# Design review: a minibinder against a cyanobacterial addiction module antitoxin

This site on an addiction module antitoxin from Cyanobacteriota poses a problem of mixed chemistry. Hydrophobic side chains lie among charged and amide groups, across a helical surface and the edge of a strand. A binder has to cover the nonpolar parts while compensating the polar groups for the water it displaces. All complexes here are computer models, and the binding outcomes are predictions drawn from them, not measurements.

Target sequence: MQNDSFLIKIDLTPEYQRNLKSLAKKYRKIRSDTQSFITELQKVHLLGDRLTGFDEDVYIYKARVKNSNIQKGKSAGYRVIYLLESETSILLLTIYSKSEQEDITDHDINSILDEFYKDE

Starting binder, 89 residues: DLSEAIREKTKEVIKKAFKGSEEKEKVLEFTVKYEDLGKEREAPVEIDVELQKDKDGKDIFFVLSKFIYKENGVEKTGFRQMPVQVDLN

The predicted pose of the binder on its target:
Amino acid sequence: MQNDSFLIKIDLTPEYQRNLKSLAKKYRKIRSDTQSFITELQKVHLLGDRLTGFDEDVYIYKARVKNSNIQKGKSAGYRVIYLLESETSILLLTIYSKSEQEDITDHDINSILDEFYKDE
Amino acid sequence: DLSEAIREKTKEVIKKAFKGSEEKEKVLEFTVKYEDLGKEREAPVEIDVELQKDKDGKDIFFVLSKFIYKENGVEKTGFRQMPVQVDLN
């Protein structure tokens, strides 16, 4: 049994899980692709670019994740939006395919956050 | 803790469900015991499991888990994604 006292905890929102399952119907390798991303994120603690448009003490990032189901680089793959809750906790907010939709808006991100934390 | 209980039970349930099976995907359900506010509680867990081969040709299970638990007496739903390696022999 592994002690994870120094490993970053990775949690998912309901939005992320719904989108992952929807994308999995089209992209069979999404679970391995996203798990590779999660493993790397836990190792380096930070991937992708910080999004602007949020309070200065709110750390939201957009990462590019390779879609191994297509013969294209990370620019055509998935986008994962995540929140650094703390130095030891990350929340994956949503995932989408760049080839299927435009980038998510700040409004959409705020909606996901509001719903996830509404009981706090 | 709850996370350790889920991980350990997941390995046990996967081994049972996939030993001798040709299926590569299964949805499995179980409960785990954990402590909140000094009380022993049970959390129902649902796992969506997909079997694949890693780079070395060994079995690896990709698991999405959904579980319902209480944190300081407040009911919450958690979602996790993790790989699990289980020896089926």

The starting binder meets the target with its strands. On strand 2, Asp48 and Glu50 form salt bridges with target Arg31. On strand 3, Phe62 rests against target Arg31, Ser32 and Gln35, and Leu64 against target Leu20 and Lys21.

On strand 4, Phe79 makes a backbone-to-backbone hydrogen bond with target Leu12 and lies against Leu12, Pro14 and Gln17. Binder Arg80 pairs with target Asp11, close to the like charge of target Lys9. Binder Gln81 hydrogen-bonds to target Thr34 and touches Ile38, while binder Pro83 sits against target Gln35.

## Trial 1: K24E/P83A

With K24E in a loop and P83A on strand 4, predicted binding is greatly improved. Binder Lys24 has no lasting contact, whereas Glu24 grazes target Arg28. Ala83 keeps proline's contact with target Gln35, and binder Gln81 gains a hydrogen bond to target Tyr16.

The charge reversal may suit the nearby arginine, and removing proline may let the strand adopt a more regular shape. Neither replacement is tested alone, so the credit cannot be divided. Both enter the baseline.

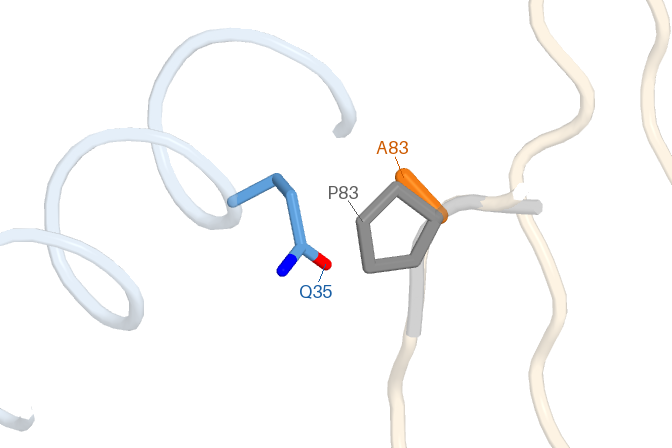
P83A beside target Gln35, with the old side chain gray, the new one orange and target residues blue, as in all the close-ups. Each close-up shows one of several predicted models, with close polar atoms joined by dashes; a bond that most other predictions lack is treated as absent in the text.

## Trial 2: D48K

D48K, on strand 2, is predicted to diminish binding. In the current baseline, Asp48 forms its salt bridge with target Lys21, and Lys48 finds no stable partner. Binder Leu64 also loses contact with target Lys21, as does binder Phe79 with target Pro14. A positive charge near target Lys21 and Arg31 is plausibly repelled, loosening the surrounding fit. Asp48 stays.

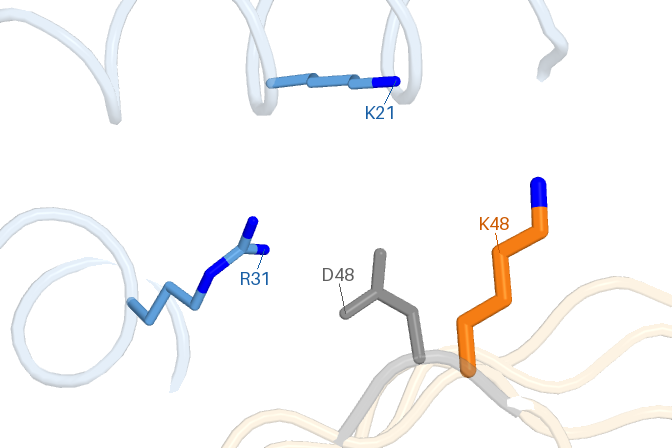
D48K with target Lys21 and Arg31.

## Trial 3: R80L

The strand 4 replacement R80L is inferior by the score. Arg80 lies against target Lys9 and forms a salt bridge with Asp11, while Leu80 only brushes target Ile10 and Leu12. The backbone hydrogen bond between binder Phe79 and target Leu12 also disappears. Any relief from the like charge of Lys9 seems too small to repay these losses, and the baseline keeps Arg80.

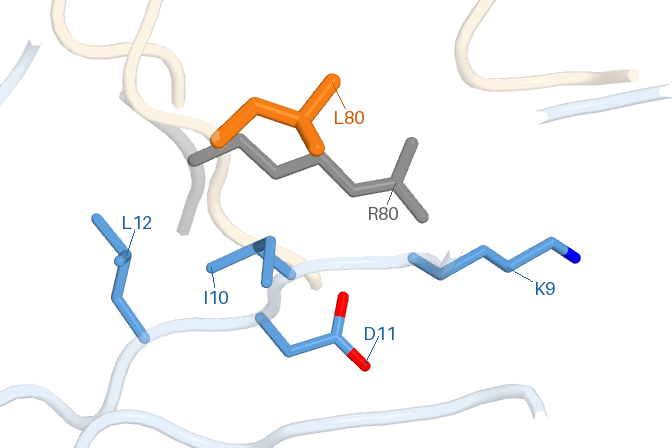
R80L with target Lys9, Ile10, Asp11 and Leu12.

## Trial 4: A83S

After A83S, predicted binding is essentially unchanged. Serine rests against target Gln35 just as alanine does, and its hydroxyl picks up no hydrogen bond to the target. This strand 4 position appears to accept a small side chain of either polarity. Ala83 is retained.

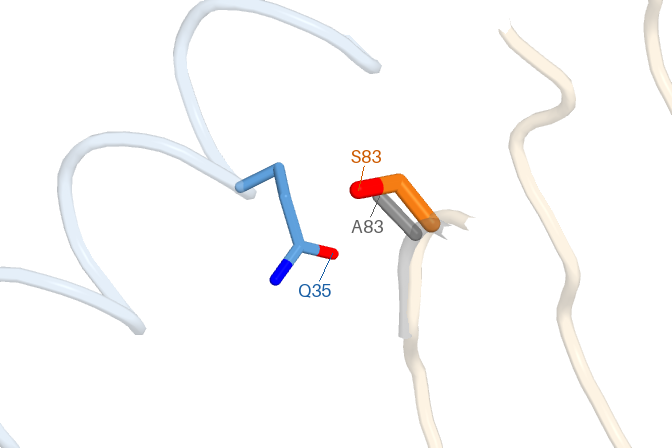
A83S next to target Gln35.

## Trial 5: F79R

F79R, on strand 4, is predicted to boost binding substantially. Arginine preserves the backbone hydrogen bond with target Leu12 and the packing against Leu12 and Pro14. Where phenylalanine simply touches target Gln17, arginine hydrogen-bonds to it. Elsewhere, binder Phe62 loses its contact with target Gln35.

The likely advantage is that arginine serves both parts of this patch, with an aliphatic stem for the nonpolar residues and a guanidinium tip for the amide. The baseline becomes K24E/F79R/P83A.

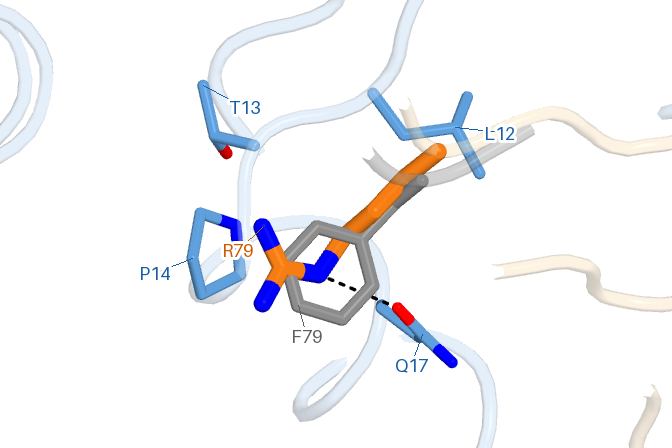
F79R with target Leu12, Thr13, Pro14 and Gln17.

## Trial 6: Y69M/A83W

Combining Y69M on strand 3 with A83W on strand 4 reduces predicted binding. Met69 gives up tyrosine's faint contact with target Lys9, while Trp83 extends beyond target Gln35 to Arg31 and Ser32. New contacts join binder Phe62, Leu64 and Arg79 to target Leu20, Gln17 and Asp11, respectively.

However, target Arg28 loses its salt bridge with binder Glu24, along with its hydrogen bond and packing with binder Gln52. The bulky indole may shift the binder away from that loop, although Met69 could also contribute. Neither replacement is kept.

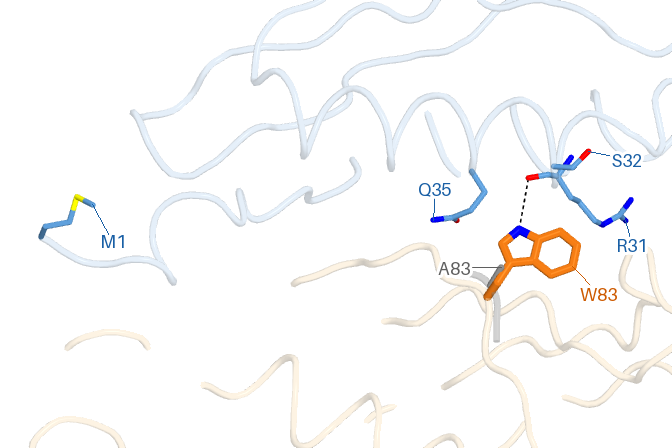
A83W with target Met1, Arg31, Ser32 and Gln35.

## Trial 7: R79V

With R79V, the design is inferior to the baseline by the score. Val79 keeps the backbone pairing with target Leu12 and adds a backbone hydrogen bond to Asp11, but it no longer reaches target Pro14 and touches Gln17 without hydrogen bonding.

Binder Gln81 trades its contacts with target Leu12 and Tyr16 for a hydrogen bond to Gln35. Binder Leu64 leaves target Lys21, and binder Lys76 approaches the like charge of target Lys9. Valine is probably too short and nonpolar to stand in for Arg79, which stays.

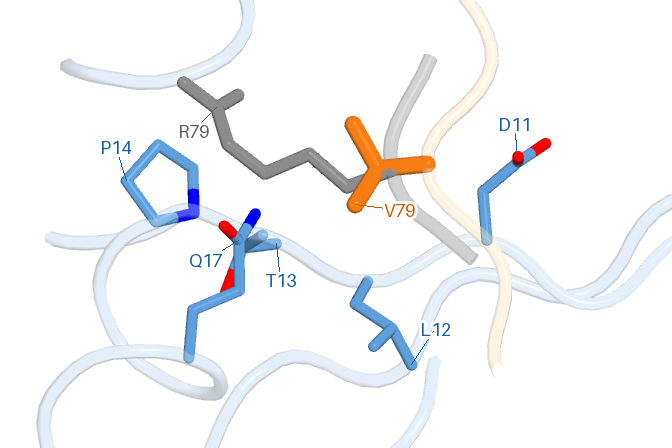
R79V with target Asp11, Leu12, Thr13, Pro14 and Gln17.

## Trial 8: E50D/R79Y

E50D on strand 2 and R79Y on strand 4 together diminish predicted binding. Asp50 retains glutamate's salt bridge and packing with target Arg31 and adds a bridge to target Arg28, which also gains a hydrogen bond from the backbone of binder Leu51. Tyr79 keeps the backbone pairing and lies against target Leu12, Pro14 and Gln17, but lacks the hydrogen bond to Gln17.

The resemblance to Phe79 makes tyrosine a reasonable suspect, though this pair does not isolate it. The baseline stands.

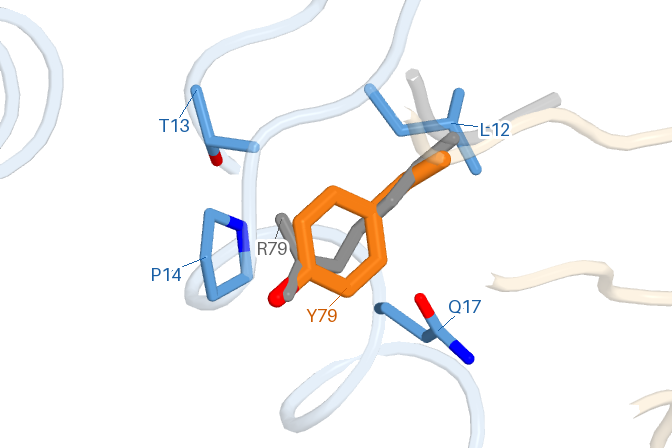
R79Y with target Leu12, Thr13, Pro14 and Gln17.

## Trial 9: R7S

R7S, in the binder's first helix, leaves predicted binding about the same. Neither arginine nor serine holds a contact with the target, which probably explains why losing the charge matters so little. The replacement is not carried forward.

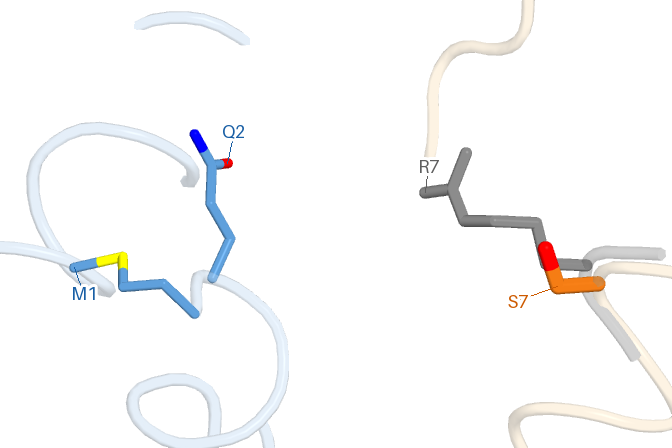
R7S shown with target Met1 and Gln2.

## Trial 10: R79K

When R79K is introduced, predicted binding is sharply reduced. Lysine retains the positive charge, the backbone bond to target Leu12 and the packing against Leu12 and Pro14. It loses the hydrogen bond to target Gln17, and binder Gln52 no longer rests against target Arg28.

Charge alone is evidently insufficient. Arginine's longer reach and planar array of hydrogen-bond donors probably matter, since phenylalanine, valine and tyrosine also miss the Gln17 bond. The contacts do not fully explain the size of the drop. Arg79 remains.

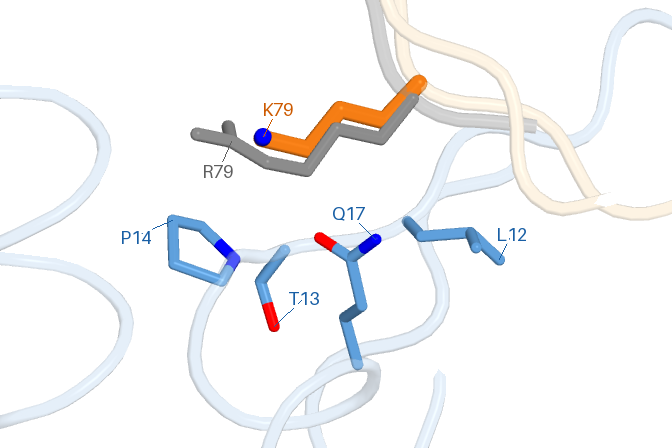
R79K with target Leu12, Thr13, Pro14 and Gln17.

## Trial 11: F62Y

The strand 3 replacement F62Y is level with the baseline by the score. Both rings lie against target Arg31 and Ser32, and the added hydroxyl makes no new contact. The shared aromatic surface seems to be what counts, and Phe62 is kept.

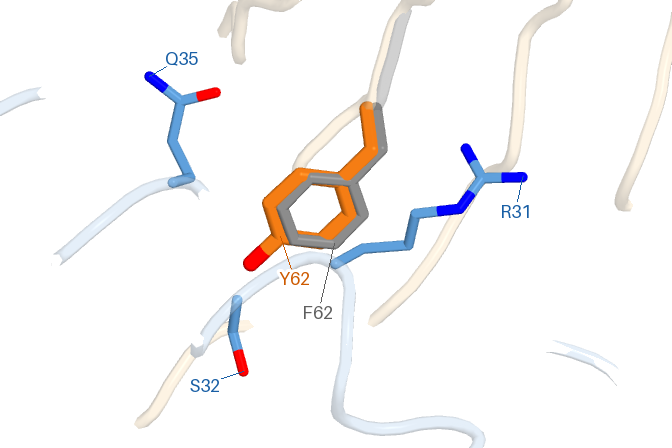
F62Y with target Arg31, Ser32 and Gln35.

## Trial 12: E4Y

E4Y, in the first helix, makes no appreciable difference to predicted binding. Glu4 has no persistent partner on the target, and the larger, uncharged tyrosine finds none either. The position appears to lie outside the working interface, and the baseline keeps glutamate.

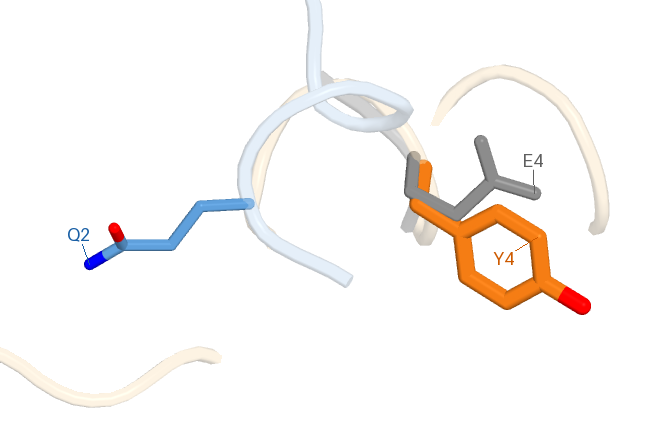
E4Y shown with target Gln2.

## Trial 13: D48Q

With D48Q on strand 2, predicted binding holds steady. Aspartate's salt bridge and packing with target Lys21 give way to a hydrogen bond from glutamine to the same residue. Either the neutral bond is an adequate substitute, or this contact contributes little to begin with. Asp48 stays in the baseline.

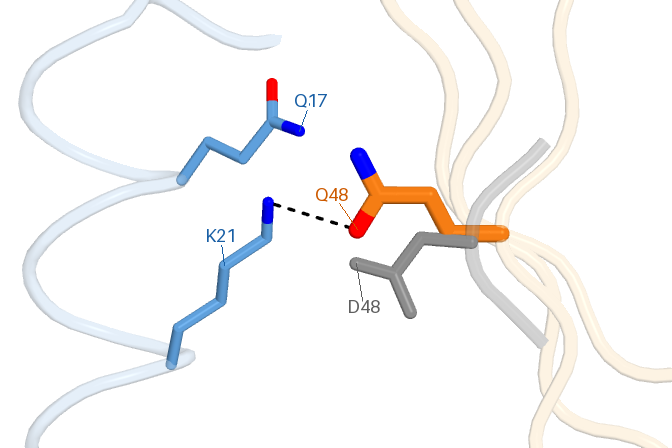
D48Q with target Gln17 and Lys21.

## Trial 14: D48A

D48A leaves predicted binding practically unchanged. Alanine has no regular contact with the target, so the salt bridge to target Lys21 appears dispensable, perhaps because it barely repays the cost of taking the charges out of water.

Aspartate, glutamine and alanine are all tolerated, whereas lysine fares worse on the earlier baseline. This suggests that position 48 mainly needs to avoid positive charge. Alanine is not adopted.

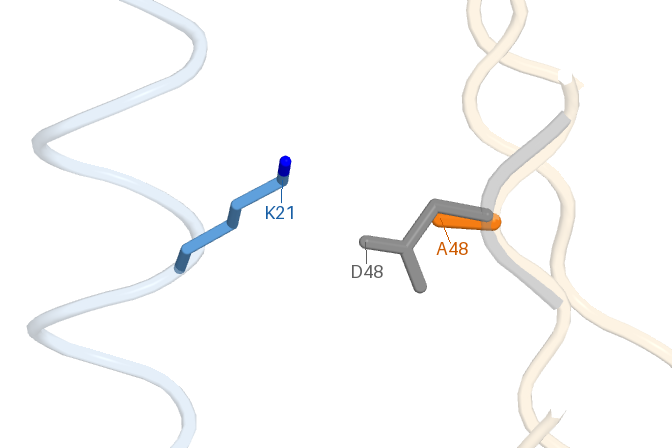
D48A next to target Lys21.

## Trial 15: F62T

F62T, on strand 3, is predicted to diminish binding. Threonine still touches target Arg31 but no longer Ser32. Target Arg28 loses its salt bridge with binder Glu24 and its packing with binder Gln52, and binder Gln81 comes away from target Leu12.

New polar contacts link binder Asp48 to target Arg31 and binder Gln52 to the backbone of target Ser32, apparently without compensating. A broad ring may set the binder's position in a way that a small branched side chain cannot. Phe62 is retained.

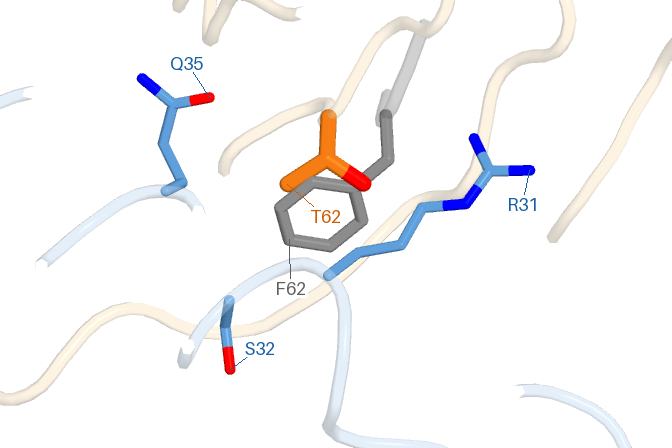
F62T with target Arg31, Ser32 and Gln35.

## Trial 16: E50F/Q52D

The strand 2 pair E50F/Q52D is comparable to the baseline by the score. Phe50 stays against target Arg31 but forfeits the salt bridge. Asp52 forms a salt bridge with target Arg28 in place of glutamine's packing and hydrogen bond to that residue's backbone. Binder Phe62 also regains contact with target Gln35.

Gains and losses may cancel, or each replacement may be neutral in itself. Neither is carried forward.

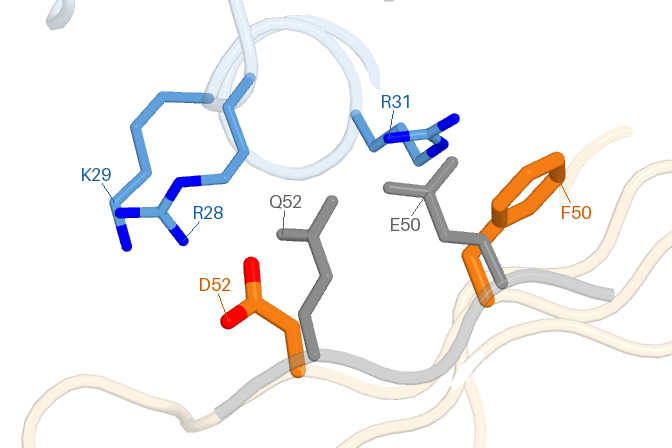
E50F/Q52D with target Arg28, Lys29 and Arg31.

## Trial 17: E24L/E50D

With E24L in the loop and E50D on strand 2, predicted binding is severely reduced. In the baseline, Glu24 pairs with target Arg28 and Glu50 with target Arg31. The variant cannot be placed reliably on the target, so its contacts are unknown.

Leucine removes a negative charge and aspartate shortens the reach of another, which could weaken the hold on these arginines. Asp50 does reach them in trial 8, casting some suspicion on Leu24, but neither replacement is tested alone. Both glutamates stay.

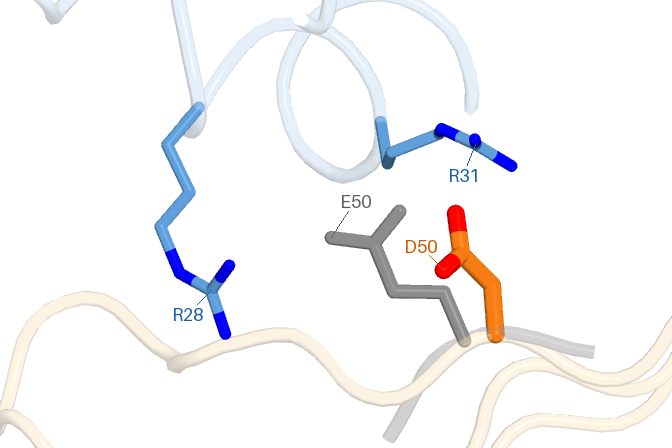
E50D with target Arg28 and Arg31, the variant superimposed on the baseline's pose.

## Trial 18: R7K

Following R7K in the first helix, predicted binding is effectively the same. Lysine, like arginine and serine, makes no sustained contact with the target. Binder Gln52 loses its packing against target Arg28 at no evident cost, suggesting that the same loss is not the main problem with R79K. The baseline keeps Arg7.

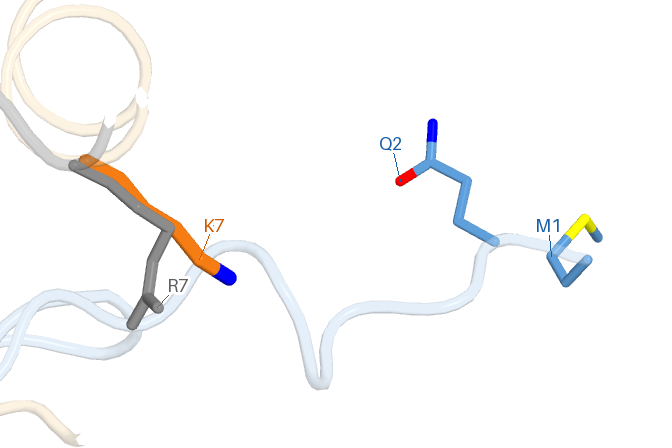
R7K shown with target Met1 and Gln2.

## The resulting design

The best design overall is K24E/F79R/P83A, reached in trial 5. Its predicted binding is greatly improved over the start, and its interface is modeled with confidence.

Final sequence: DLSEAIREKTKEVIKKAFKGSEEEEKVLEFTVKYEDLGKEREAPVEIDVELQKDKDGKDIFFVLSKFIYKENGVEKTGRRQMAVQVDLN

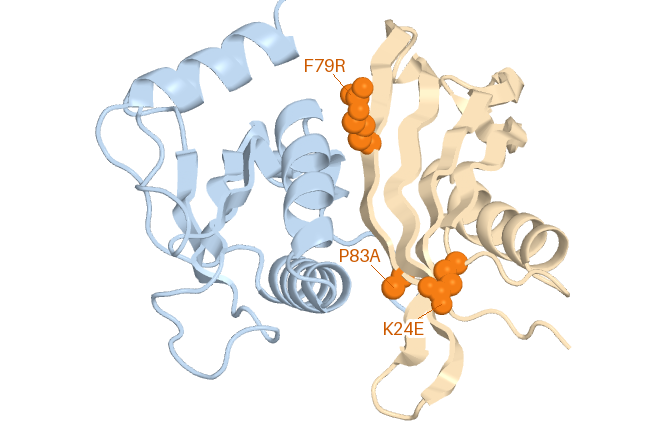
The whole final complex, with the target pale blue, the binder pale orange and the side chains of K24E/F79R/P83A as orange spheres.

## What this target wants from a binder

The predictions favor a binder strand that pairs with the backbone of target Leu12 and carries side chains able both to pack and to make polar bonds. The clearest preference is for arginine at binder position 79, covering target Leu12 and Pro14 while hydrogen-bonding to Gln17. Beside it, Arg80 is preferred to leucine and pairs with target Asp11. Binder Gln81, bonded to target Tyr16 and Thr34, and binder Leu64, against target Leu20 and Lys21, belong to the modeled interface but are untested.

Against the helical surface, the predictions favor phenylalanine or tyrosine at binder position 62 and accept a small residue, alanine or serine, at 83. They also appear to favor acidic partners for the patch around target Arg28 and Arg31, supplied here by binder Glu24 and Glu50. That evidence comes only from paired replacements, and Phe50 with Asp52 serves about equally well. Binder positions 4 and 7 tolerate the replacements tried, and 48 can be acidic or neutral.

The choices to avoid in the binder are lysine at 48, threonine at 62, leucine at 80, and phenylalanine, valine or even lysine at 79. The pairs Y69M/A83W, E50D/R79Y and especially E24L/E50D are also predicted to diminish binding.